Side-chain preferences of an antibody against a Bacteroidota arsenate reductase

A glutamate near the start of the last helix of the target, an arsenate reductase (glutaredoxin) from Bacteroidota, lies where the two chains of an antibody Fv meet, touched by the third hypervariable loop of each. All structures here are models, and the effect of each swap is inferred from a prediction rather than measured.

Target sequence: MITIYHNNRCSKSRSGLEIVENSGKPFEVKKYLEDVPSEEELKNIISLLKIEPIELVRKNEVIWKENYKGKVLSDAEIISAMIQNPKLIERPIVVNGNQAIIGRPQEKILEIL

Starting design: VH: DVQLQESGPGLVKPSQSLSLTCSVTGYSIDRVALWNWIRQFPGNKLEWMGYIMNNGNASYNPSLKNRVSITRDTSKNQFFLKLNSVTAEDTARYYCTRLYSVDLYWGQGTLVTVSA VL: DIVMTQSQKFMSTSVGDRVSITCKASQNDDIDVAWYQQKPGQSPKLLIYSISDRHTGVPDRFTGSGSGTDFTLTINNMKSEDLADYFCQQGMIGGGTFGAGTKLELK

Numbering runs sequentially along each chain, and residues marked VH or VL belong to the antibody. In the starting design, VH L99, VL M92 and VL I93 rest on that glutamate, target E107. CDR-H1 and CDR-H3 cover target L110, CDR-H2 hydrogen bonds around target N22, and CDR-L1 pairs aspartates with a basic patch. Each candidate is compared with its parent, the best design up to that point.

The first candidate carries VH L99F/VL G91P, and predicted affinity decreases sharply. In the parent, the leucine lies against target E107, while the glycine only grazes target Q106 and E107. The candidate has no reliable pose. A bulky ring could crowd this spot and proline could distort CDR-L3, but their effects cannot be separated.

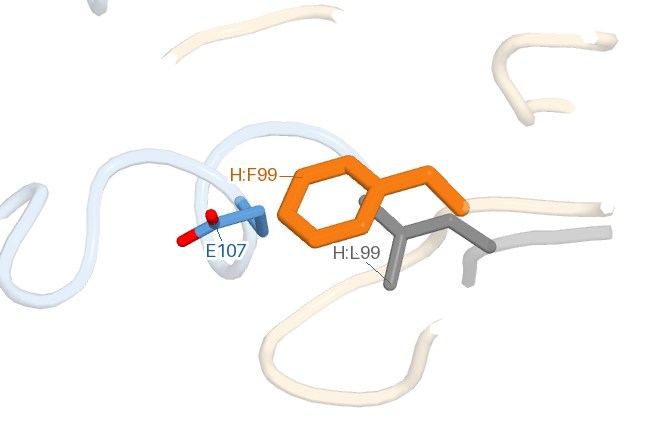
VH L99F laid onto the parent's pose beside target E107, with the old side chain gray, the new one orange and target residues blue, as in all close-ups. In every panel, a dashed line is a polar contact in that particular model; the text counts only contacts that most of the models share.

With VL D29G/D30H/G91A, computed binding goes down. VL D29 forms a salt bridge with target R14, and VL D30 with target K12, R91 and R104. Their replacements make backbone hydrogen bonds to target R14 in a shifted pose, with the histidine against target R9, while the alanine finds no steady partner. VH S101 also loses its hydrogen bond to target E111. Removing negative charge from beside a basic patch is a plausible cause.

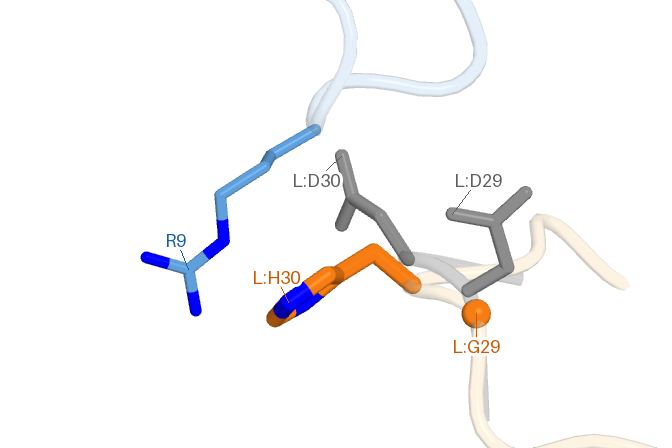
VL D30H and D29G near target R9, with the parent laid onto the new pose.

VL S50H leaves predicted affinity essentially unchanged. The serine, in CDR-L2, hardly reaches target P105, whereas the histidine leans on target R104. There appears to be room for a ring here but little reward, and the parent is retained.

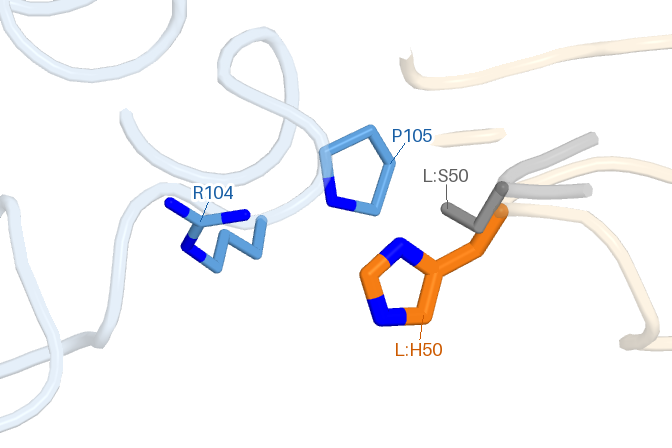
VL S50H beside target R104 and P105.

Predicted binding is much weaker after VL D29N. The aspartate has a salt bridge to target R14 and a backbone hydrogen bond to target S11, and with asparagine no dependable pose emerges. Since the shape is nearly preserved, charge seems to matter in this parent, although the contacts do not explain why the earlier candidate with glycine here suffers less.

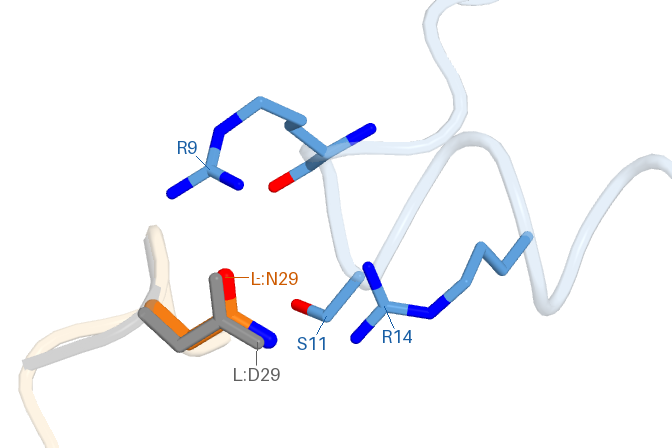
VL D29N laid onto the parent's pose near target R9, S11 and R14.

The swap VH L34G sends computed binding far down. Leucine meets target L110, glycine holds no steady contact, and VH M53 also loses touch with target S23. Leucine against leucine buries nonpolar surface, so removing the side chain probably leaves a gap and may loosen CDR-H1.

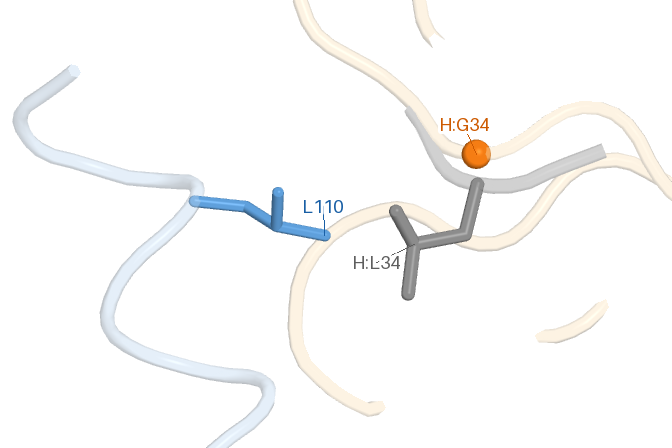
VH L34G opposite target L110.

For VH Y51F/VH V102Q/VL D30T, predicted affinity decreases steeply. The swaps remove the hydroxyl that bonds to target N22, put a polar amide where valine lies on target P105 and K108, and take away the carboxylate facing target K12, R91 and R104. The model cannot place this candidate with confidence, and any of these changes could be responsible.

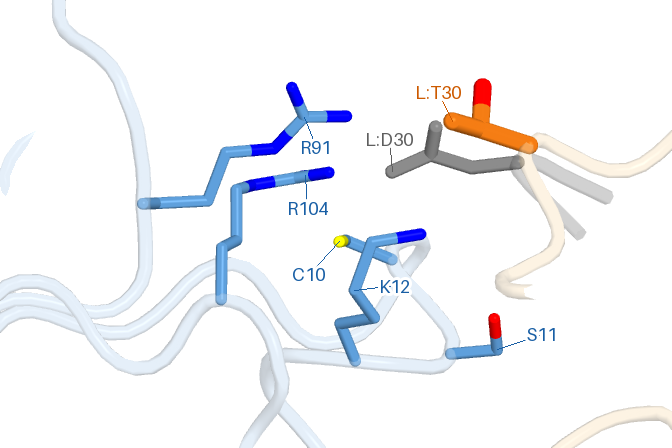
VL D30T laid onto the parent's pose among target C10, S11, K12, R91 and R104.

VH S101H makes predicted binding weaker. Histidine keeps the serine's hydrogen bond to target E111 and additionally reaches target K108, but neighbouring VH Y100 loses contact with target E111. The larger side chain may gain its place at the tyrosine's expense.

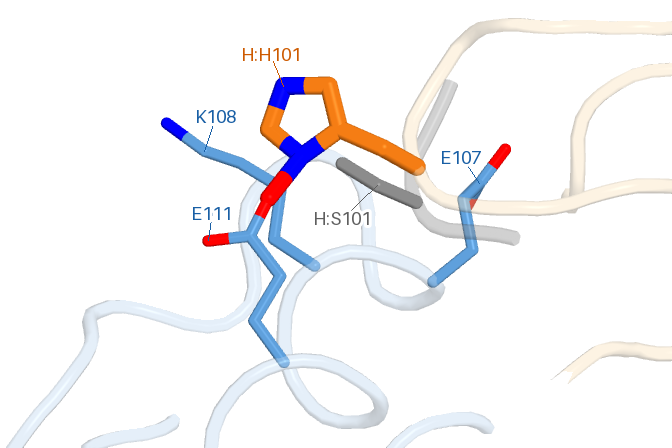
VH S101H with target E107, K108 and E111.

With VH A58T, predicted affinity increases, and this candidate becomes the parent. The alanine has no steady contact, the threonine merely brushes target N22, and VL D30 gives up its backbone hydrogen bond to target K12. These contacts do not explain the gain. Threonine suits extended backbones and might steady CDR-H2.

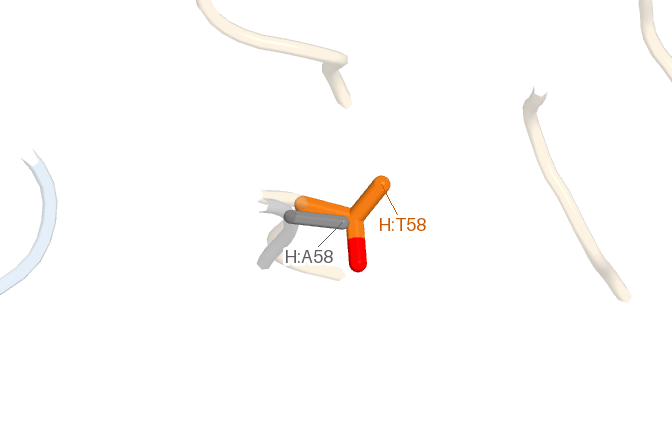
VH A58T, with no target residue near enough to be drawn.

Computed binding goes down with VL I93M. Isoleucine rests on target E107 and bonds to it through the backbone, whereas methionine scarcely reaches it. The branched, less flexible side chain may hold this part of CDR-L3 in position better.

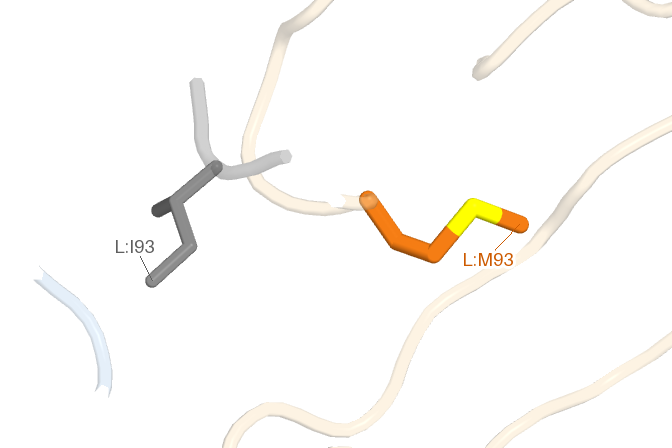
VL I93M, with the parent laid onto the new pose and no target residue near enough to be drawn.

Next comes VH V32I/VL I51T/VL G94S, for which predicted binding is stronger, and all three swaps are carried forward. The extra carbon at VH 32 extends contact from target L110 to L113, enlarging a hydrophobic patch. VL S94 makes backbone hydrogen bonds to target Q106 and E107 where glycine had no steady contact, although VL I93 loses its own bond to target E107. VL 51 stays clear of the target with either residue. The first and last swaps offer the more visible explanations, but neither is isolated.

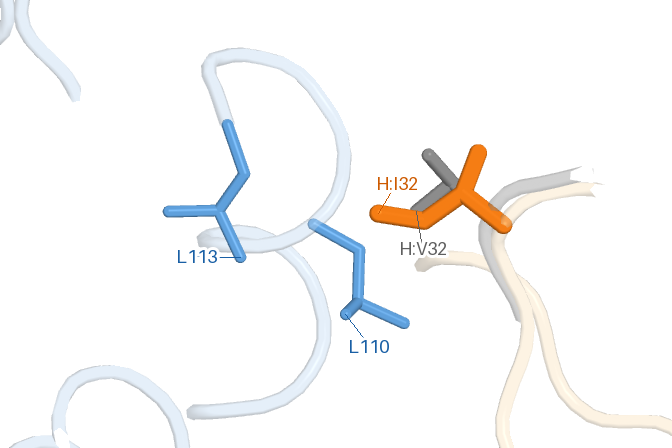
VH V32I against target L110 and L113.

Predicted affinity decreases with VH S59L/S101V. Each swap trades a hydrogen bond to a glutamate, target E18 and E111 respectively, for nonpolar contact, and the valine also touches target K108. VH Y100 leaves target E111, VH V102 leaves target P105, and VL D32 loses a salt bridge to target K12. VL D29 regains its original contacts, which had lapsed in the parent. Covering carboxylates without offering them a hydrogen bond donor is probably costly.

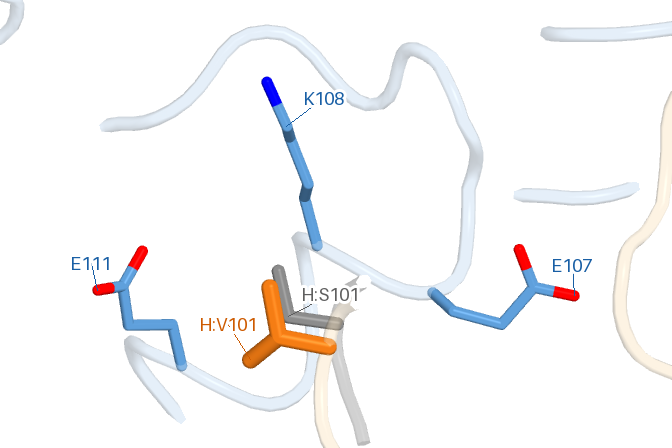
VH S101V with target E107, K108 and E111.

In the candidate VH N55Y/VH S59R/VL S50I, computed binding goes down. Tyrosine lies on target S23 but lacks the asparagine's hydrogen bonds to the backbone of target N22 and S23. Isoleucine covers target R104 and P105, giving up the bond that VL S50 makes to the target R104 backbone in this parent. Arginine forms a salt bridge with target E18, while VL S94 loses its bond to target Q106. The new charge pair apparently fails to make up for the lost hydrogen bonds.

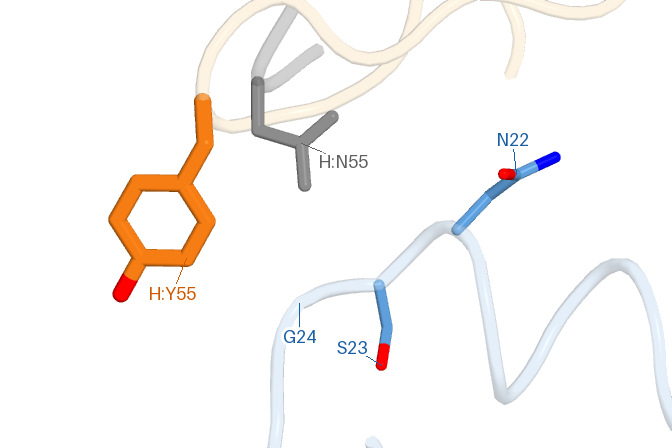
VH N55Y beside target N22, S23 and G24.

VH L99V/VL Y49I gives stronger predicted binding and becomes the new parent. Valine keeps the contact with target E107, and the framework isoleucine settles on target P105, which tyrosine only skimmed. VL M92 gains contact with target I19 and E107, and VL I93 recovers its backbone bond to target E107. In exchange, VL D32, S50 and S94 lose polar links to target K12, R104 and Q106, respectively. Smaller side chains may let the Fv seat more closely, though the credit cannot be divided between the swaps.

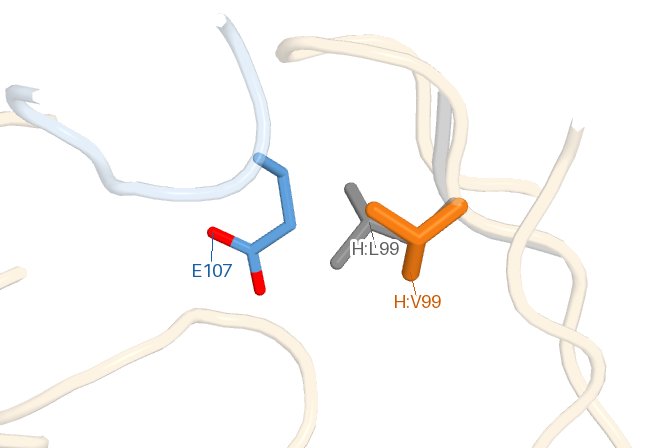
VH L99V next to target E107.

With VH L34Y/VH S101N/VL M92P, predicted affinity decreases greatly. The original residues meet target L110, target E111, and target S15, I19, Q106 and E107, in that order, and the candidate finds no credible pose. Tyrosine may be too large for the leucine's place, asparagine is bulkier than serine, and proline both shortens the reach of VL 92 and constrains its backbone.

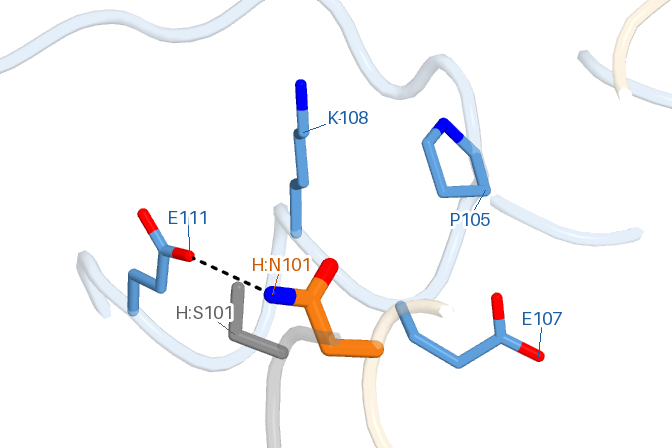
VH S101N near target P105, E107, K108 and E111.

For VH Y51F/VH S101N/VL D32N, computed binding goes down markedly. Phenylalanine cannot make the tyrosine's hydrogen bond to target N22, and at VL 32 a salt bridge to target R104 becomes a neutral hydrogen bond. VH N101 keeps the bond to target E111 and adds contact with target K108 and a backbone bond to target E107. VL D29 and S94 recover links to target R14 and Q106, but VL M92 leaves target I19 and VL I93 no longer rests on target E107. Both candidates containing VH Y51F fare much worse than their parents, which suggests, without proving, that the hydroxyl matters.

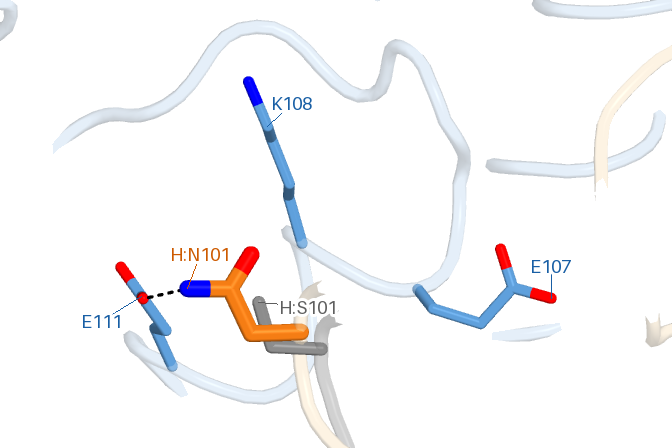
VH S101N with target E107, K108 and E111.

The best design overall combines VH V32I/A58T/L99V with VL Y49I/I51T/G94S. Its interface is modelled with confidence, and its predicted binding is much stronger than that of the starting design.

Final design: VH: DVQLQESGPGLVKPSQSLSLTCSVTGYSIDRIALWNWIRQFPGNKLEWMGYIMNNGNTSYNPSLKNRVSITRDTSKNQFFLKLNSVTAEDTARYYCTRVYSVDLYWGQGTLVTVSA VL: DIVMTQSQKFMSTSVGDRVSITCKASQNDDIDVAWYQQKPGQSPKLLIISTSDRHTGVPDRFTGSGSGTDFTLTINNMKSEDLADYFCQQGMISGGTFGAGTKLELK

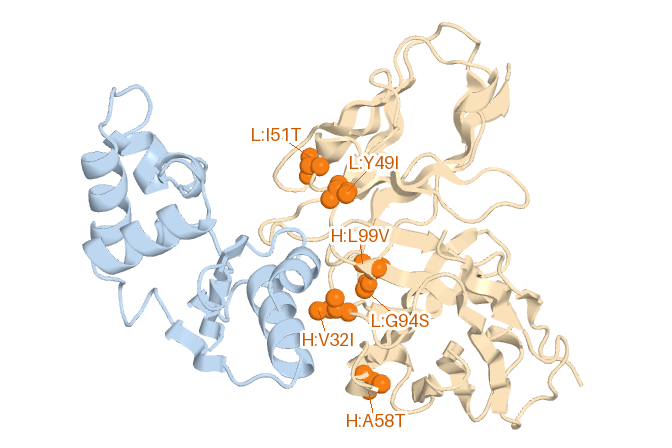
The final complex, with the target pale blue, the antibody pale orange and the side chains that differ from the start as orange spheres.

Against this target, the predictions favor aliphatic side chains of moderate size along the last helix and the proline before it: VH I32 and L34 on target L110, with the former reaching L113, and VH V102 and VL I49 on target P105. Target E107 is best enclosed by VH V99, VL M92 and a branched VL I93, with backbone hydrogen bonds from VL 93 and 94. Target E18 and E111 are best served by the small hydroxyls of VH S59 and S101, and target N22 by polar VH Y51, N55 and N57, with threonine alongside at VH 58. The basic patch calls for acidic residues, with VL D30 and D32 pairing with target R104 and the former also with R91, despite its nearness to target E90. VL D29 is worth keeping too, although its salt bridge is absent from the final model.

The predictions disfavor neutralizing the CDR-L1 aspartates, removing the side chain at VH 34, enlarging VH 101 and putting methionine at VL 93. On less direct evidence, from combined swaps, they also weigh against prolines in CDR-L3, aromatic rings at VH 34 or 99, and exchanging the hydrogen bonds of CDR-H2 for nonpolar contact.